# A nanobody against a bacterial oxidative damage protection protein

The starting design is a 115-residue nanobody that rests against its target, a bacterial oxidative damage protection protein, mainly through its CDR3 loop. All structures and binding effects described here come from computational prediction, not laboratory measurement.

Target sequence: MADISCTRCGQTREGFERPPFPGAIGARIVGEICKDCWGQWLKQQTMLINHYGLNVMDPQARTFLTRNMDAFLFKAGQNEDVDTSKQGTINW

Starting nanobody: QLQLVESGGGLVQAGGSMRLSCAASRNIADDYLGWHRQAPGKQRELVAKIDDYGAHYADSVKGRFTISRDNTKNTVYLQMNSLKVEDTAVYYCAAFDLHTLEVYWGQGTQVTVSS

In silico complex, binder last:
Amino acid sequence: MADISCTRCGQTREGFERPPFPGAIGARIVGEICKDCWGQWLKQQTMLINHYGLNVMDPQARTFLTRNMDAFLFKAGQNEDVDTSKQGTINW
Amino acid sequence: QLQLVESGGGLVQAGGSMRLSCAASRNIADDYLGWHRQAPGKQRELVAKIDDYGAHYADSVKGRFTISRDNTKNTVYLQMNSLKVEDTAVYYCAAFDLHTLEVYWGQGTQVTVSS
Repeated sequence: MADISCTRCGQTREGFERPPFPGAIGARIVGEICKDCWGQWLKQQTMLINHYGLNVMDPQARTFLTRNMDAFLFKAGQNEDVDTSKQGTINW
Repeated sequence: QLQLVESGGGLVQAGGSMRLSCAASRNIADDYLGWHRQAPGKQRELVAKIDDYGAHYADSVKGRFTISRDNTKNTVYLQMNSLKVEDTAVYYCAAFDLHTLEVYWGQGTQVTVSS
């Protein structure tokens, strides 16, 4: 209902009155993430599932998706990387 | 929220066939769906699933079991053919909500295969 200042995209857009996702991530989304950025995550989630062939009934796949959700929504807008070392690419 | 109710289980002779049904309380066209089973003293294991890439099966049931769904009836099915005593288990329907990443389970239906 109310607009919020979205921490991911920086724009003032409609936010969530109730969490769209359970747990601590959902509580954080309320007030911090606009509906547009949540929709972008859902598109990204579909891409990850299809690209990696994830078995979403496997708890490890859900953990992977949840970690990617957190990074997509909050690390792009919050960027913990300020604390260092960005460096860069690390290839294995 | 989503409620899942399995039906169709029972006693069947080895070599026989049985069809399980799972009725969902809402539209499931966008959910990933599956069947799991748990034999006594064993861990629950995946039997079959439907996702964006189609149907997938555990090696132990390939060629014998078929998962399908009817989105107009909000129902998912497991056709089990050439049943073996080793298929004896409680069979559970499962659904995965792509938006909340929540997994929903039915109450289970017993399948007993006698020799």

Residues are numbered sequentially along each chain, not by an antibody scheme. In CDR3, A94, F96 and V103 gather around target M57, while L101 lies against target F21 and L65. Binder H99 meets target L42, binder T100 and E102 rest on target P22, and the backbone of binder L98 hydrogen-bonds to target Q45. Y32 in CDR1 touches target I49 and V56, and Y53 in CDR2 touches target N50. Each design is made from, and compared with, the best so far, called the baseline.

## The CDR1 and CDR3 contacts

If Y32P is the only difference from the baseline, does predicted binding stay the same? No, it decreases. The tyrosine lies against target I49 and V56, whereas the proline variant cannot be placed reliably on the target. Proline restricts the backbone and may distort CDR1.

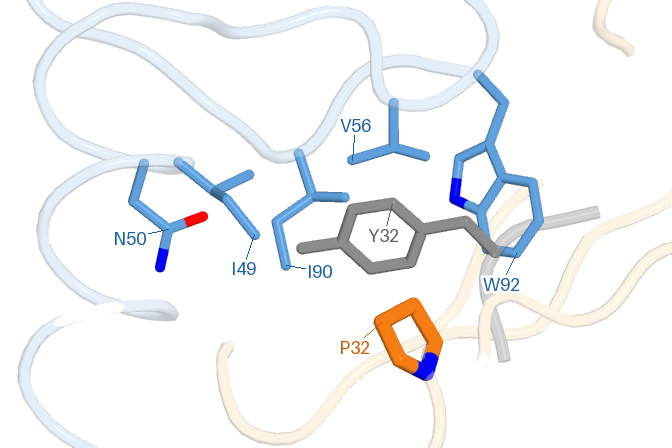
Y32P near target I49, N50, V56, I90 and W92, with the old side chain in gray, the new one in orange and target residues in blue. These views use one predicted model apiece and draw its polar contacts as dashes; the text counts only contacts that most of the models share.

Is H99M predicted to improve on the baseline? No, it is a step backward. Histidine rests on target L42, and with methionine no dependable binding position emerges. A flexible, nonpolar chain may be a poor substitute for a compact polar ring.

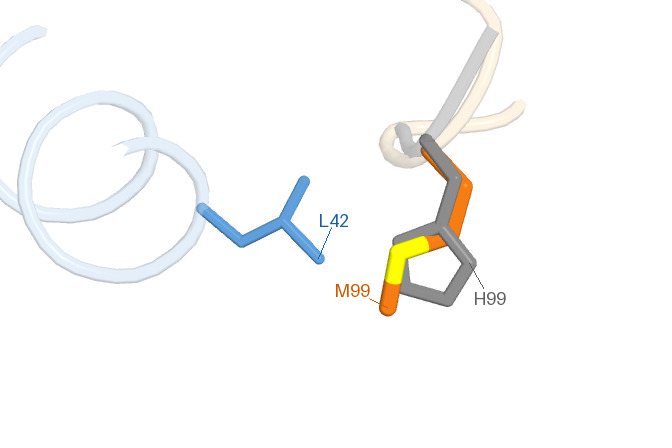
H99M beside target L42.

Is F96W neutral for predicted binding? No, it is detrimental. Phenylalanine sits among target V56, M57 and R62, but tryptophan leaves the arrangement of the complex uncertain. Its larger ring may fit this space less well.

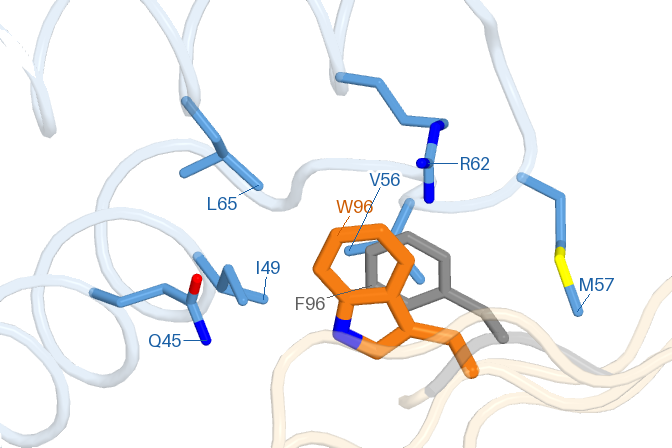
F96W among target Q45, I49, V56, M57, R62 and L65.

Is the L101D variant expected to bind less or more avidly than the baseline? Far less avidly. Leucine contacts the hydrophobic target residues F21 and L65, and the aspartate variant finds no convincing placement. Burying a negative charge against these side chains would probably be costly.

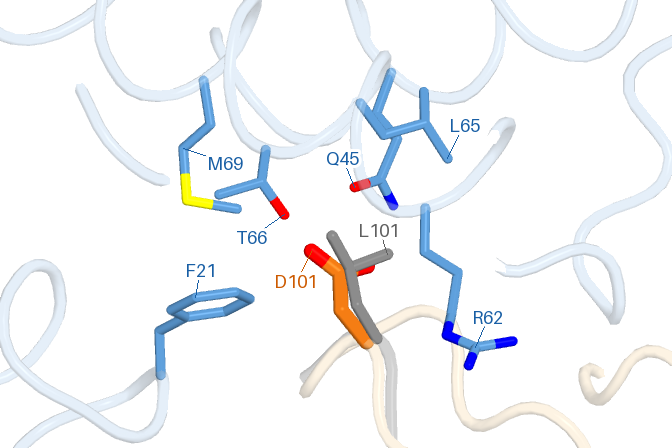
L101D laid onto the earlier design's pose, near target F21, R62, L65 and M69.

## CDR2 and its flanks

Which is predicted to bind more strongly, K49L or the baseline? The baseline. Lysine has no consistent target contact in the starting design, yet the modelled complex becomes unreliable with leucine. The contacts do not explain the loss.

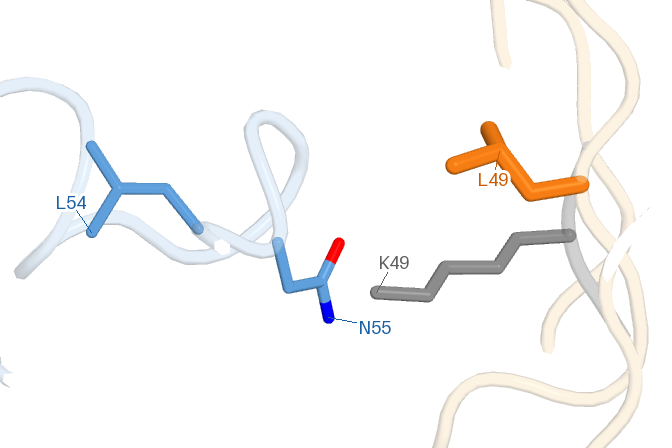
K49L near target L54 and N55.

If H56T is the only substitution, does predicted binding remain the same? Yes, roughly. Neither histidine nor threonine keeps in contact with the target, which fits the lack of effect. The starting design remains the baseline.

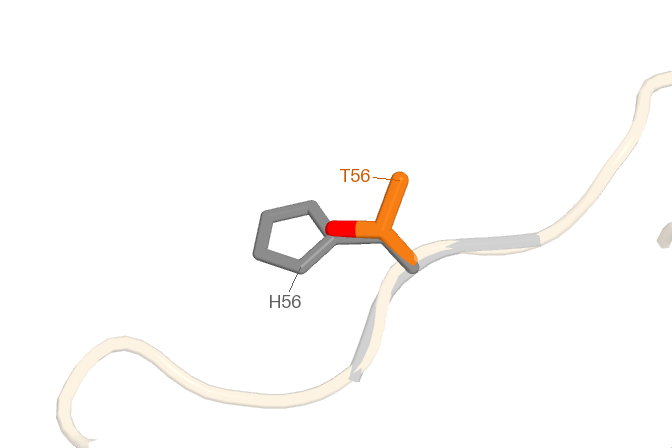
H56T with the old binder laid onto the new pose and no target residue close enough to draw.

## Along CDR3

Is A94R a predicted improvement on the baseline? No, it is a large step backward. The small alanine sits against target M57, and with arginine the nanobody has no trustworthy placement. A long, charged side chain probably crowds this nonpolar contact.

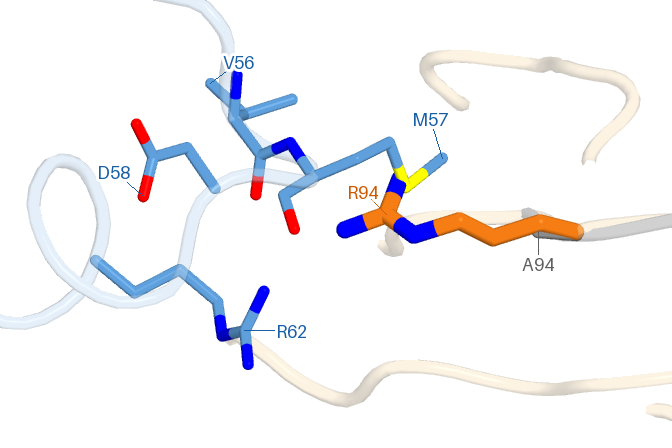
A94R laid onto the earlier design's pose, near target V56, M57, D58 and R62.

Is L101M neutral as far as computed binding goes? No, it is highly beneficial, and this design becomes the baseline. Methionine touches target F21 and L65 just as leucine does, so new partners do not explain the gain. Its unbranched, flexible chain may settle more closely into the patch while keeping the hydrophobic character that aspartate lacks.

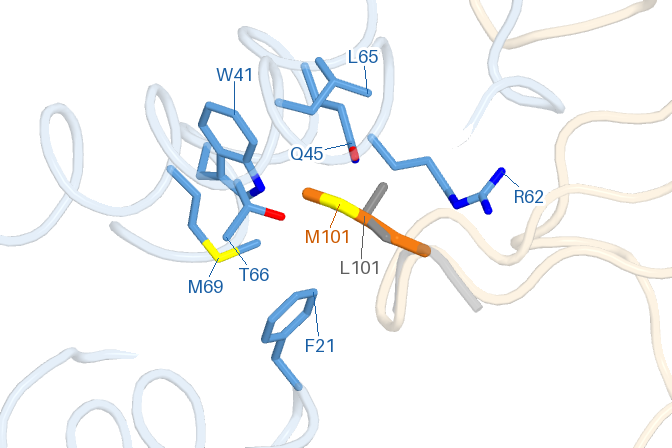
L101M among target F21, W41, Q45, R62, L65, T66 and M69.

Is the H99Y variant predicted to bind less or more avidly than the baseline? Less avidly. In the L101M baseline, histidine hydrogen-bonds to target W38 as well as touching target L42. Tyrosine keeps only the L42 contact, which suggests that its ring cannot reproduce histidine's hydrogen-bonding geometry.

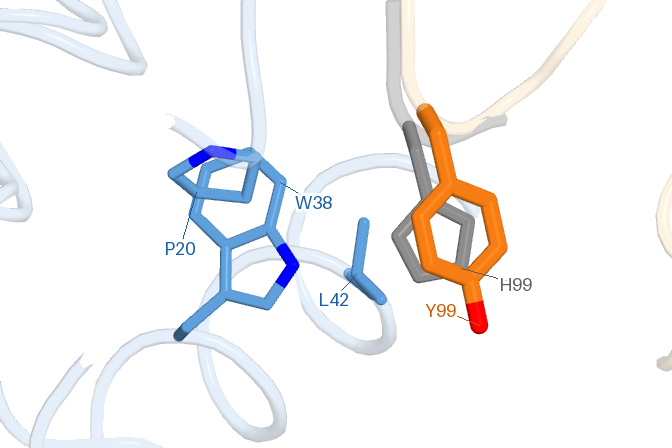
H99Y near target P20, W38 and L42.

Ranked by predicted binding, which is stronger, L98I or the baseline? The variant appears stronger, so the baseline now carries L98I+L101M. Isoleucine preserves the backbone hydrogen bond to target Q45 but shifts its packing from Q45 to target L42. Branching nearer the backbone may suit this helix surface. Elsewhere, binder H99 loses its contact with target L42, and binder L46 gains one with target N91.

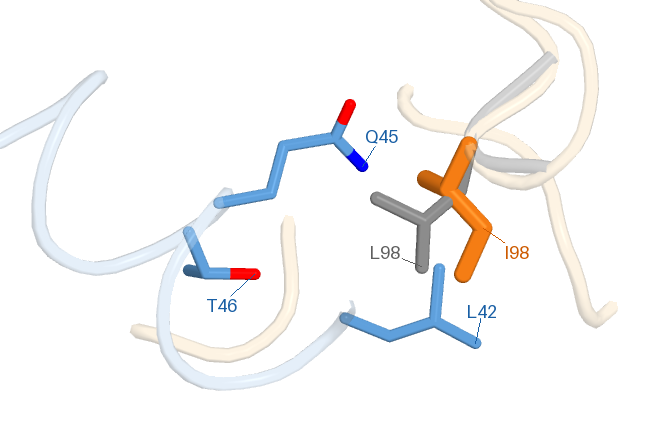
L98I beside target L42, Q45 and T46.

## CDR2 and CDR1

With G54R as the only difference from the baseline, is predicted binding unchanged? No, it decreases. Neither residue steadily touches the target. Binder K49 gains a hydrogen bond to the backbone of target L54, but binder Y32 loses target W92, and binder L46 loses target N91 and W92. Glycine may permit a loop shape that arginine disfavors.

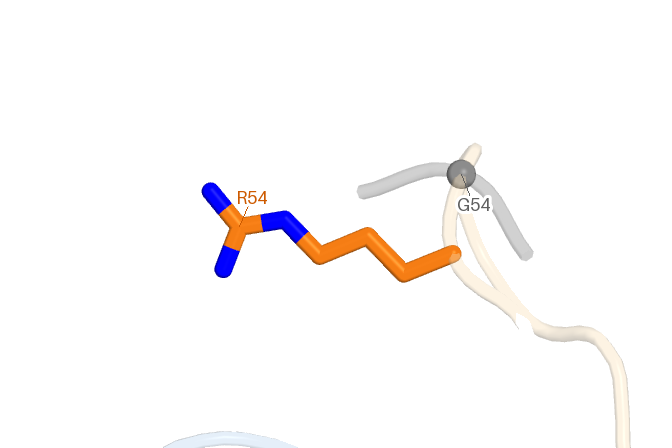
G54R, with no target residue close enough to draw.

Does Y32T improve on the baseline in the predictions? No, the two are roughly equal, and Y32 stays. Tyrosine here hydrogen-bonds to target T46 and lies against target T46, I49 and W92, while threonine only grazes target V56. Binder H99 trades its hydrogen bond to target W38 for contact with target L42, and binder L46 and F96 lose target N91 and W92, respectively. The contacts do not explain why this costs so little, but the result suggests that proline's drawback goes beyond losing the ring.

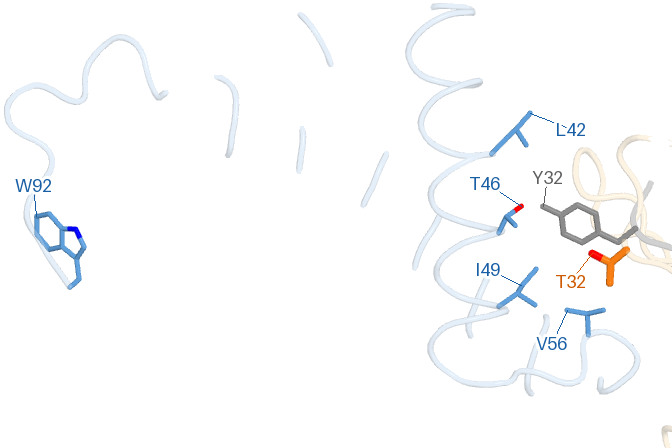
Y32T near target L42, T46, I49, V56 and W92.

## The rings of CDR3

Is H99L a neutral substitution for modelled binding? No, it is severely detrimental. Histidine both hydrogen-bonds to and rests against target W38, whereas leucine touches target L42 instead. Binder Y32 also loses target W92, and binder L46 loses target N91 and W92. Taken with methionine and tyrosine, this suggests that histidine's shape and polarity matter together.

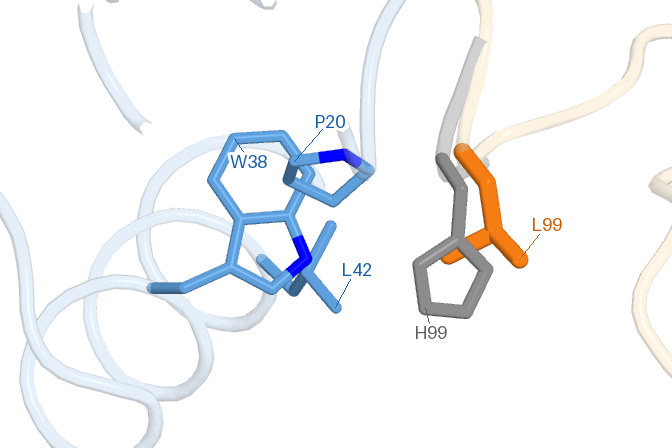
H99L near target P20, W38 and L42.

Added to L98I+L101M, is F96W expected to make the nanobody bind less or more avidly? Less avidly, as in the starting design. Tryptophan keeps target Q45 and V56 but exchanges target R62 and W92 for I49 and L65. Binder D52 gains packing and a hydrogen bond with target T46, while binder Y32 stops packing there and binder L46 loses target N91. The bulkier ring seems to rearrange the interface unfavorably.

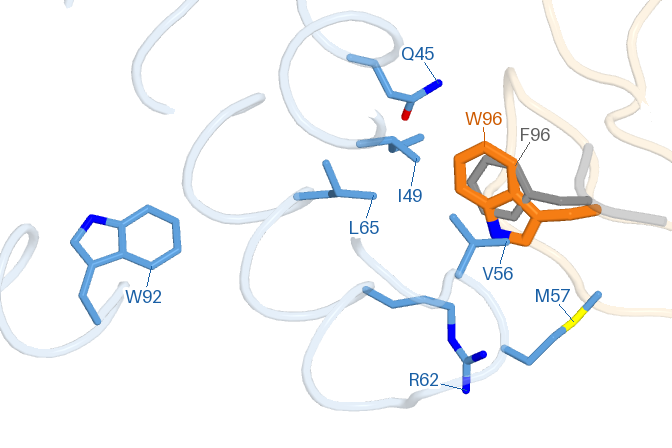
F96W among target Q45, I49, V56, M57, R62, L65 and W92.

## The CDR2 edge near target N50

Which has the stronger predicted binding, the current baseline or its H56T variant? The variant appears stronger, and the baseline becomes H56T+L98I+L101M. Histidine and threonine both merely brush target N50, so the contacts leave the gain unexplained. The same substitution is about neutral in the starting design, so its value may depend on the CDR3 substitutions.

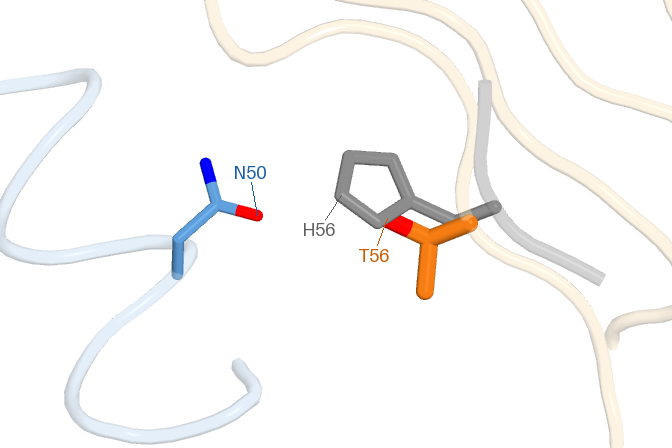
H56T near target N50.

If G54R is added alongside T56, does predicted binding hold steady? No, it falls sharply. Neither glycine nor arginine makes a lasting target contact, but binder K49 loses its hydrogen bond to target N50, and binder Y53 loses target T46 and N50. This again points to an indirect effect on the shape of CDR2.

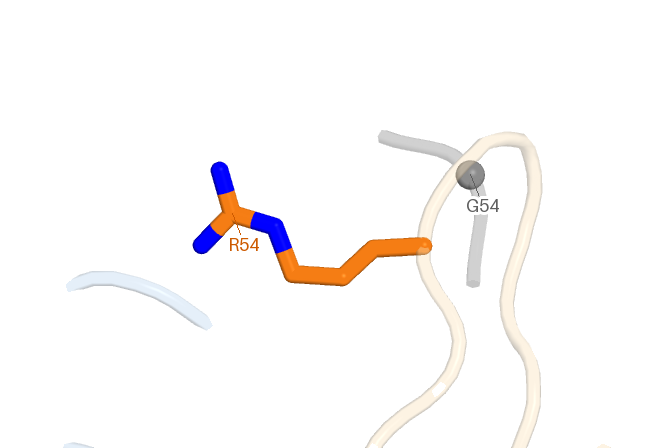
G54R, with no target residue near enough to be shown.

Is A55I predicted to be an improvement on the baseline? No, it is a major step backward. Neither side chain consistently reaches the target, but the nanobody shifts position. Binder Y32 loses its hydrogen bond and packing with target T46, and binder K49 loses its hydrogen bond to target N50. New contacts from binder Y32 to target V56 and from binder H99 to target L42 apparently fail to compensate. The extra bulk may push CDR2 out of place.

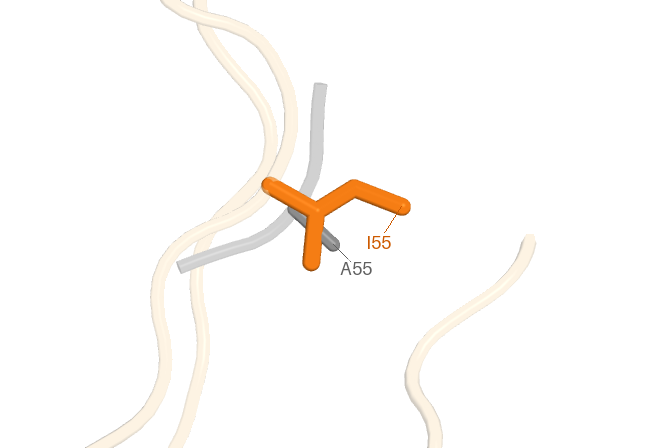
A55I with the old binder laid onto the new pose and no target residue close enough to draw.

## The whole interface

The best design is H56T+L98I+L101M. It is predicted to bind far better than the starting nanobody, and its interface is modelled with confidence.

Final nanobody: QLQLVESGGGLVQAGGSMRLSCAASRNIADDYLGWHRQAPGKQRELVAKIDDYGATYADSVKGRFTISRDNTKNTVYLQMNSLKVEDTAVYYCAAFDIHTMEVYWGQGTQVTVSS

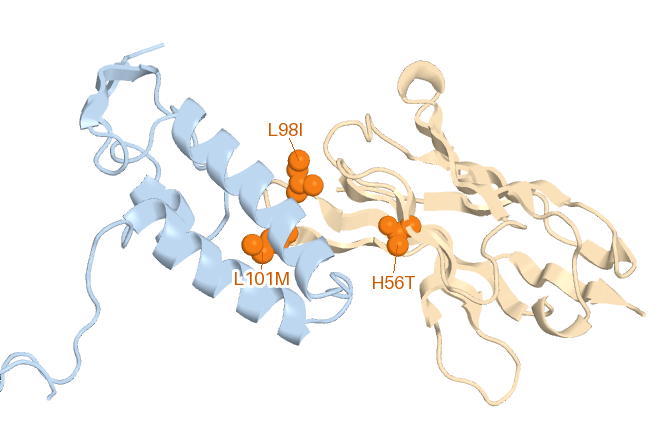
The final complex, with the target in pale blue, the binder in pale orange and the side chains that differ from the start as orange spheres.

The predictions favor a binder whose CDR3 covers the target's hydrophobic surface with closely fitting side chains. Flexible methionine at binder position 101 brings the largest gain and lies against target F21, R62 and L65. Isoleucine at 98 meets target L42 while its backbone hydrogen-bonds to target Q45. Histidine at 99 suits target W38, and phenylalanine at 96 suits target Q45, V56 and R62. The binder's small A94 joins V103 and framework W105 around target M57, and binder T100 rests on target P22.

The other loops add more polar contacts. Binder K49 and D51 hydrogen-bond to target N50, and binder Y53 lies along target T46, M47 and N50. Binder Y32 hydrogen-bonds to target T46, although threonine does about as well in its place. The predictions also favor small residues at binder positions 54 and 55, and threonine at 56 once I98 and M101 are present.

On the binder, the predictions argue against charge at 94 or 101, proline at 32, a larger ring at 96, leucine at 49, and methionine, tyrosine or leucine at 99. They also disfavor added bulk at 54 or 55, even though neither position steadily touches the target.